Shaping a nanobody against the Ras-binding domain of PI3Kα

The target is the Ras-binding domain of the human PI3K catalytic subunit alpha: KGQIIVVIWVIVSPNNDKQKYTLKINHDCVPEQVIAEAIRKKTRSMLLSSEQLKLCVLEYQGKYILKVCGCDEYFLEKYPLSQYKYIRSCIMLGRMPNLMLMA

The starting binder is a 121-residue nanobody (VHH): DVQLVESGGGLVQAGGSLRLSCAASGFTISSSLMYWGRQAPGKGREWVSGITSREGYTAYASSVKGRFTISRDNAKNTLYLQMNNLKPEDTALYYCARPAMDYFLDLRMYWGQGTQVTVSS

This is the structural model for those sequences.
């Protein structure tokens, strides 16, 4: 309870190839925390030191925003995910939110 | 064209100081995460220090923390590494690096040619 599963789509190559990450997160997380978790998930395979990871999270967390896939809804504010209409709608309907990580 | 040119290396006695410079062209250093790394003879490349864009948060490898300071001069588009209390084990070819950042967590690196630091005992 209090946890939701969110699908995060990212562009991973110059030719717009996409990859998805499935995150289990607290619905009270703010968008920046969701982005940080996506970074941590991506970097898990990169053998970075804890200090390098800290810098990566700090650097990239602020360069991306979350967008609802398929429409022009952006998570630009620092509200908990549960306060966004799309997220509440997904929870009500039993669907996993699908978000795009945008630069 | 992204270019990184290191300078300021040399021979120094243990306990001494050096300041390394990395002149950047083809991009603005304040808009990018920047790293210093080093490679001692016969060893792999070791991450030394980094500085984030904008707010300039810094981090250091445990082996240099307290002795080395990373900084930048945005007007000169130049990254610095101030190295104090140098030890023979700091002997290495020092490189600056910048991640490409063309896509999410694109950590392919643009490296400079390096500048040699030799610390005599």
């Amino acid at each position: 309870k209090g946890q939701i599963i969110v699908v995060i789509w990212v562009i991973v190559s110059p030719n717009n190839d996409k990859q998805k990450y499935t995150l289990k997160i607290n619905h009270d997380c703010v968008p920046e925390q969701v982005i940080a978790e996506a970074i941590r998930k991506k970097t898990r395979s990169m053998l970075l030191s804890s200090e390098q990871l800290k810098l990566c999270v700090l650097e990239y967390q602020g360069k991306y925003i979350l967008k609802v896939c398929g429409c022009d809804e952006y998570f630009l504010e620092k509200y908990p995910l549960s306060q966004y209409k799309y997220i509440r709608s997904c929870i009500m309907l039993g669907r996993m939110p699908n978000l795009m990580l945008m630069a | 064209d992204v270019q990184l040119v290191e300078s300021g290396g040399g021979l120094v006695q243990a306990g001494g100081s050096l300041r390394l410079s990395c002149a950047a062209s083809g991009f603005t250093i304040s808009s990018s995460l920047m790293y210093w790394g080093r490679q001692a003879p016969g060893k792999g490349r070791e991450w030394v220090s980094g500085i984030t864009s904008r707010e300039g948060y810094t981090a250091y490898a445990s082996s240099v923390k307290g002795r080395f300071t990373i900084s930048r001069d945005n007007a000169k588009n130049t990254l610095y590494l101030q190295m104090n209390n140098l030890k023979p084990e700091d002997t290495a070819l020092y490189y600056c690096a910048r991640p490409a950042m063309d896509y999410f967590l694109d950590l392919r690196m643009y490296w400079g040619q390096g500048t040699q630091v030799t610390v005599s005992s």

Numbering is sequential along each chain. The site includes a helical stretch of the target, E51 to Y60, which meets binder L33 in CDR1, framework W47 and several CDR2 residues. Nearby, target V10, A38, I39, K42, Y64 and L101 form a largely hydrophobic pocket that initially holds F104 of the binder's CDR3. All structures and binding effects here are computed, not measured. Each step modifies the incumbent, the best design so far.

The first step is L33W, at a leucine resting against target E59. The predicted effect is neutral, and the starting design stays. Tryptophan also reaches target L55 and C56, but the wider contact brings no evident benefit.

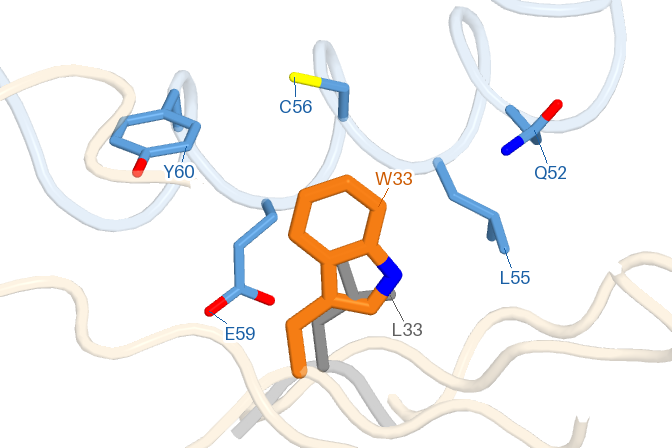
L33W beside target L55, C56 and E59, with the old side chain gray, the new one orange and target residues blue. These views use one predicted model apiece and draw its polar contacts as dashes; the description keeps to bonds found in a majority of the models.

Next, L107Y replaces a CDR3 leucine that touches target M46. Predicted binding is about the same, so leucine remains. Tyrosine keeps that contact and adds target K42, while binder W47 loses target E51.

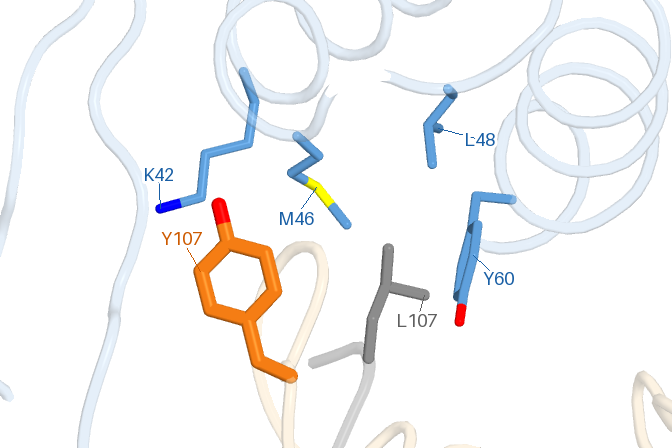
L107Y with target K42, M46, L48 and Y60.

Step three pairs L33R with T52H in CDR2. Both old residues touch target E59, and the threonine also meets target L55. The predicted effect is probably negative, and neither change is kept. Both new residues hydrogen-bond with target E59, but binder S53 loses its backbone hydrogen bond to it. The new bonds may come at the expense of a better existing arrangement.

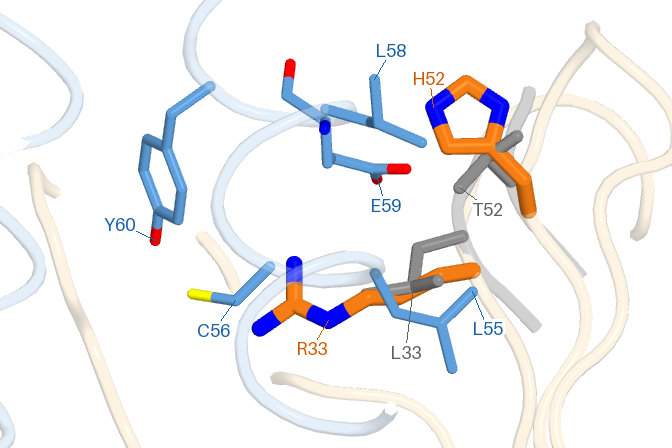
L33R and T52H near target C56, L58 and E59.

Y103G, F104P and M109I come together in CDR3. Binder Y103 lies along target I11 to P14, F104 fills the pocket and shares a backbone hydrogen bond with target I11, and M109 has no stable contact. Predicted binding hardly changes, leaving the incumbent in place. Glycine gives up most of the tyrosine's contacts, and proline covers only target V10, Y64 and L101. A new backbone hydrogen bond from binder L105 to target Y64 may help offset those losses.

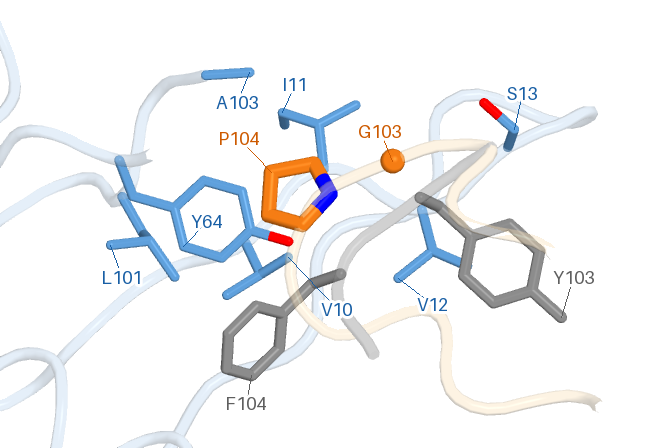
Y103G and F104P with target V10 to S13, Y64 and L101.

Step five makes P99L and M101R in CDR3. The proline only grazes target Y60, while the methionine lies against it. The pair is predicted to improve binding and enters the incumbent. The pose shifts: L99 nestles against target L48, C56 and Y60, and both new residues make backbone hydrogen bonds to that tyrosine. R101 also meets target Y64 and bonds to the backbone of target K63, while binder Y35 bonds to the backbone of target Q52. Fuller packing and polar anchoring plausibly both help, though neither change can be credited alone.

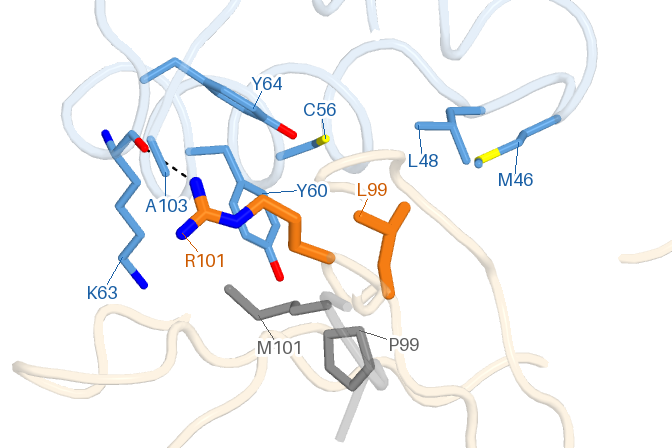
P99L and M101R among target L48, C56, Y60, K63 and Y64.

Y35S and F104P follow. Binder Y35, in CDR1, leans on target Q52 and L55 besides making its hydrogen bond, and F104 now lies over target V12 to P14. The predicted effect is negative, so both are discarded. In a shifted pose, serine has no lasting contact, proline meets target I11 and Y64, and binder L99 loses its hydrogen bond. Removing the tyrosine's support is a plausible cause, though it is not isolated here.

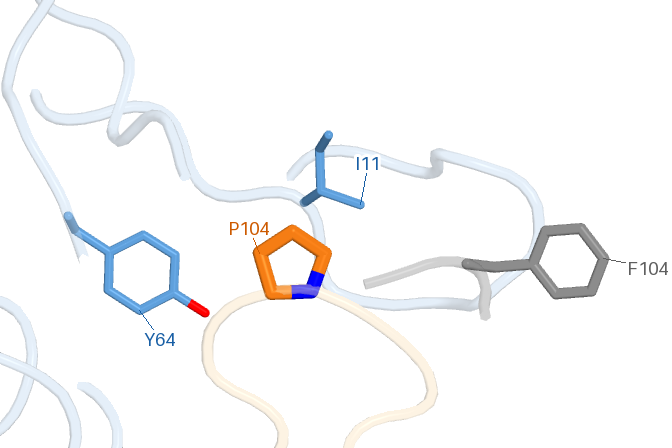
F104P near target I11 and Y64, with the old binder overlaid on the new pose.

Step seven introduces L33Y and L99Y. The first leucine touches target L55, C56 and E59, the second target L48, C56 and Y60. Together they are predicted to impair binding severely, and the leucines stay. The pose moves, Y33 loses target C56, Y99 merely brushes target Q52 and Y60, and binder Y35 lets go of target Q52. Since position 33 tolerated tryptophan in the earlier pose, a poor fit at 99 seems the likelier problem.

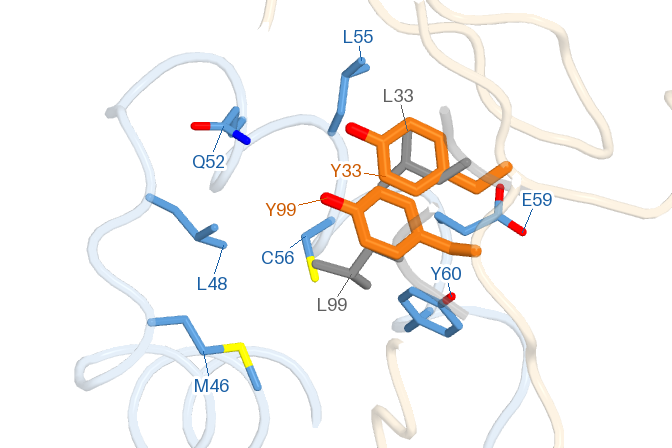
L33Y and L99Y facing target L48, Q52, L55, C56, E59 and Y60.

The next combination is Y57K, R108E and M109I. Binder Y57, in CDR2, rests on target L58, while R108 and M109 skim the surface around target M46. The changes are predicted to impair binding and are dropped. Lysine only grazes target L55, the other two make no consistent contact, and binder Y35 leaves target Q52 as the pose shifts. Poorer packing along the helix may explain the result.

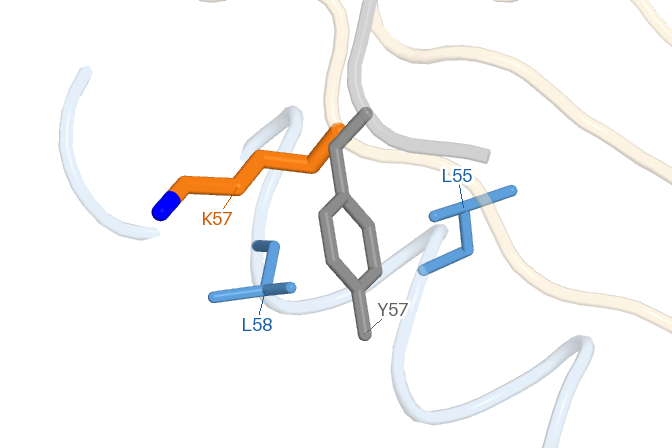
Y57K beside target L55 and L58.

Step nine applies just Y57K and R108E, replacing the same contacts with target L58 and M46. The predicted effect is probably negative, and the incumbent holds. This time lysine lies against target L58 and glutamate still brushes target M46, so the contacts offer no clear explanation.

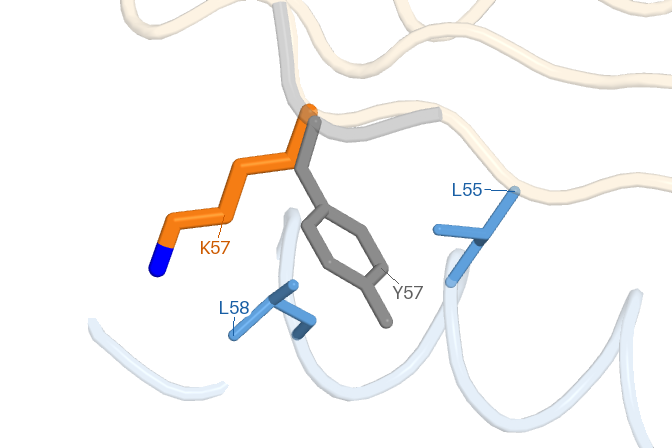
Y57K with target L55 and L58.

L33M, T52W and M109E come next. Binder L33 spans target L55, C56 and E59, T52 touches target L55, and M109 lightly contacts target M46, L48 and Q52. This set is predicted to impair binding and is not kept. Tryptophan gains no new partner, and methionine loses target E59. Glutamate meets target M46 and bonds to the backbone of target L47, but binder Y35 again parts from target Q52, which may outweigh that gain.

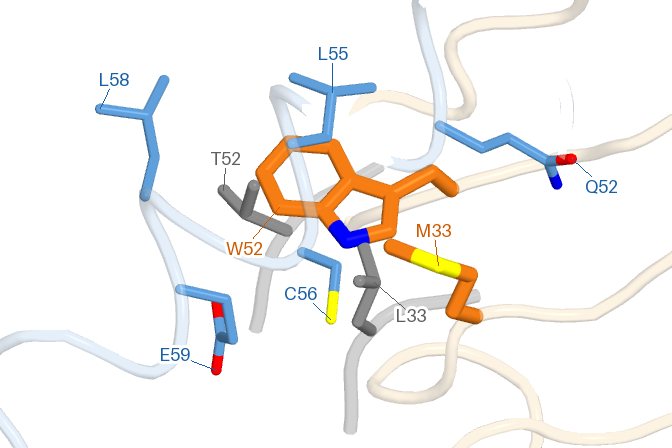
L33M and T52W along target Q52, L55, C56 and E59.

Step eleven is the single change L105F. In the incumbent, this CDR3 leucine touches target M102 and A103 and makes a backbone hydrogen bond to target Y64. The predicted effect is positive, and F105 is carried forward. Its ring sits among target V10, Y21, A38, I39, K42, Y64 and L101, and its backbone pairs with that of target I11. This is the pocket that binder F104 occupied before the pose shifted, and refilling it with a large nonpolar ring is the likely benefit.

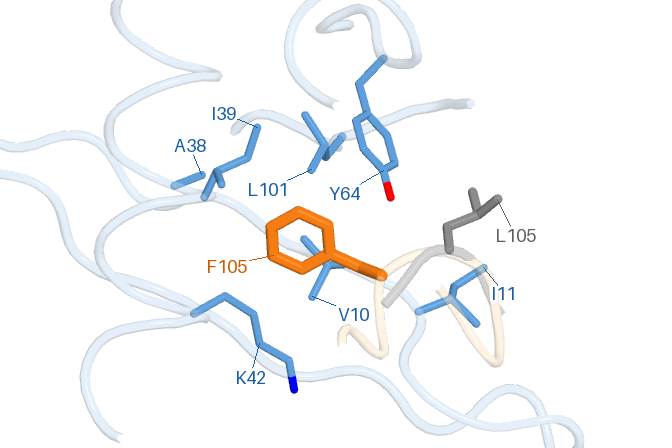
L105F with target V10, I11, A38, I39, K42, Y64 and L101.

Y35D then replaces the tyrosine that lies on target Q52 and L55 and bonds to the glutamine's backbone. It is predicted to impair binding slightly, so tyrosine stays. Aspartate still hydrogen-bonds to target Q52 but lacks the packing, suggesting that the ring adds something beyond a polar link.

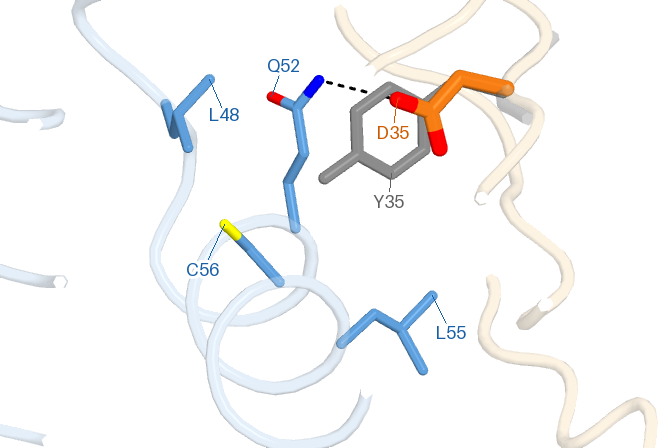
Y35D near target L48, Q52, L55 and C56.

Step thirteen combines A100Q, F104P and L107F. Binder A100 grazes target Y60, F104 touches target I11 and A103 with a backbone bond to target Y64, and L107 lies on target K42, T43 and Y60. The trio is predicted to improve binding and becomes part of the incumbent. F107 extends to target I39 and M46, proline meets target V10 and keeps the backbone bond, and glutamine remains peripheral. Broader hydrophobic coverage, perhaps with a loop stiffened by proline, is a reasonable explanation, but the contributions cannot be separated.

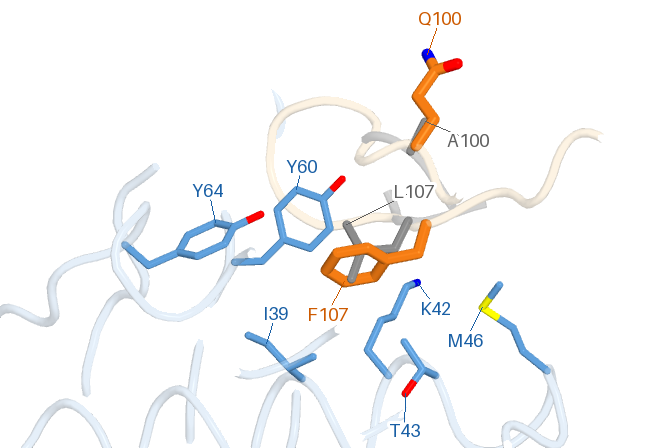
L107F and A100Q with target I39, K42, T43, M46 and Y60.

Step fourteen makes L99Y, P104Y and F105L. Binder L99 contacts target M46, L48, C56 and Y60, P104 touches target V10, and F105 fills the pocket. The predicted effect is strongly negative, and all are rejected. Y99 loses its packing against target L48 and Y60, Y104 lies along target I11 to P14, and L105 fills the pocket only partly. Binder Y35 also loses target Q52. Reversing L105F probably contributes, and L99Y again accompanies a large loss.

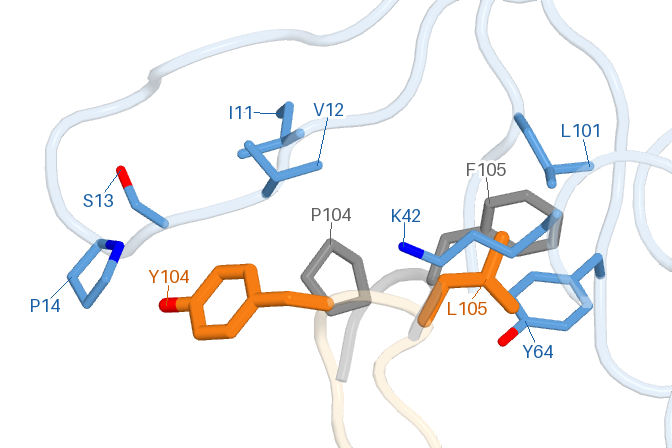
F105L and P104Y with target I11 to P14, K42, Y64 and L101.

The best design carries P99L, A100Q, M101R, F104P, L105F and L107F. It is predicted to bind far better than the start, with a confidently modelled interface: DVQLVESGGGLVQAGGSLRLSCAASGFTISSSLMYWGRQAPGKGREWVSGITSREGYTAYASSVKGRFTISRDNAKNTLYLQMNNLKPEDTALYYCARLQRDYPFDFRMYWGQGTQVTVSS

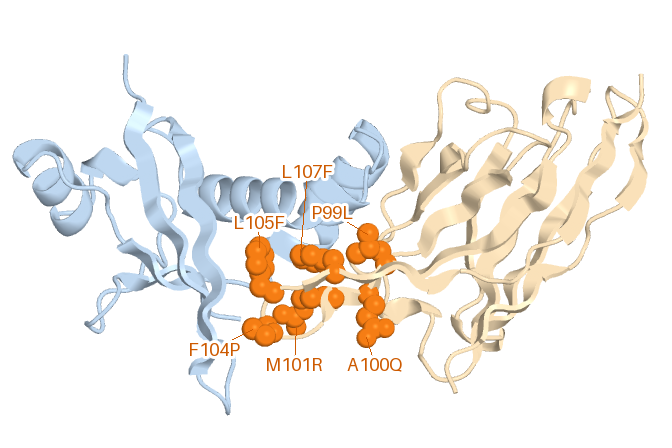
The final complex, with the target pale blue, the binder pale orange and side chains that differ from the start as orange spheres.

Against this target, the predictions favor a CDR3 that covers hydrophobic surface. The clearest case is phenylalanine at binder position 105, in the pocket around target I39 and Y64. Leucine at 99, arginine at 101, proline at 104 and phenylalanine at 107 are favored within their combinations, contacting the surface around target M46, Y60 and Y64.

Along the helix, the predictions favor keeping binder Y35 against target Q52, Y57 against target L58, and L33 and T52 against target L55, with S53 hydrogen-bonded to target E59. They argue against shrinking Y35, and against combinations that put tyrosine at 99, bulkier residues at 52, or lysine at 57 with glutamate at 108. Added contacts alone are not enough: the favored designs fill the pocket while preserving the modelled hold on the helix.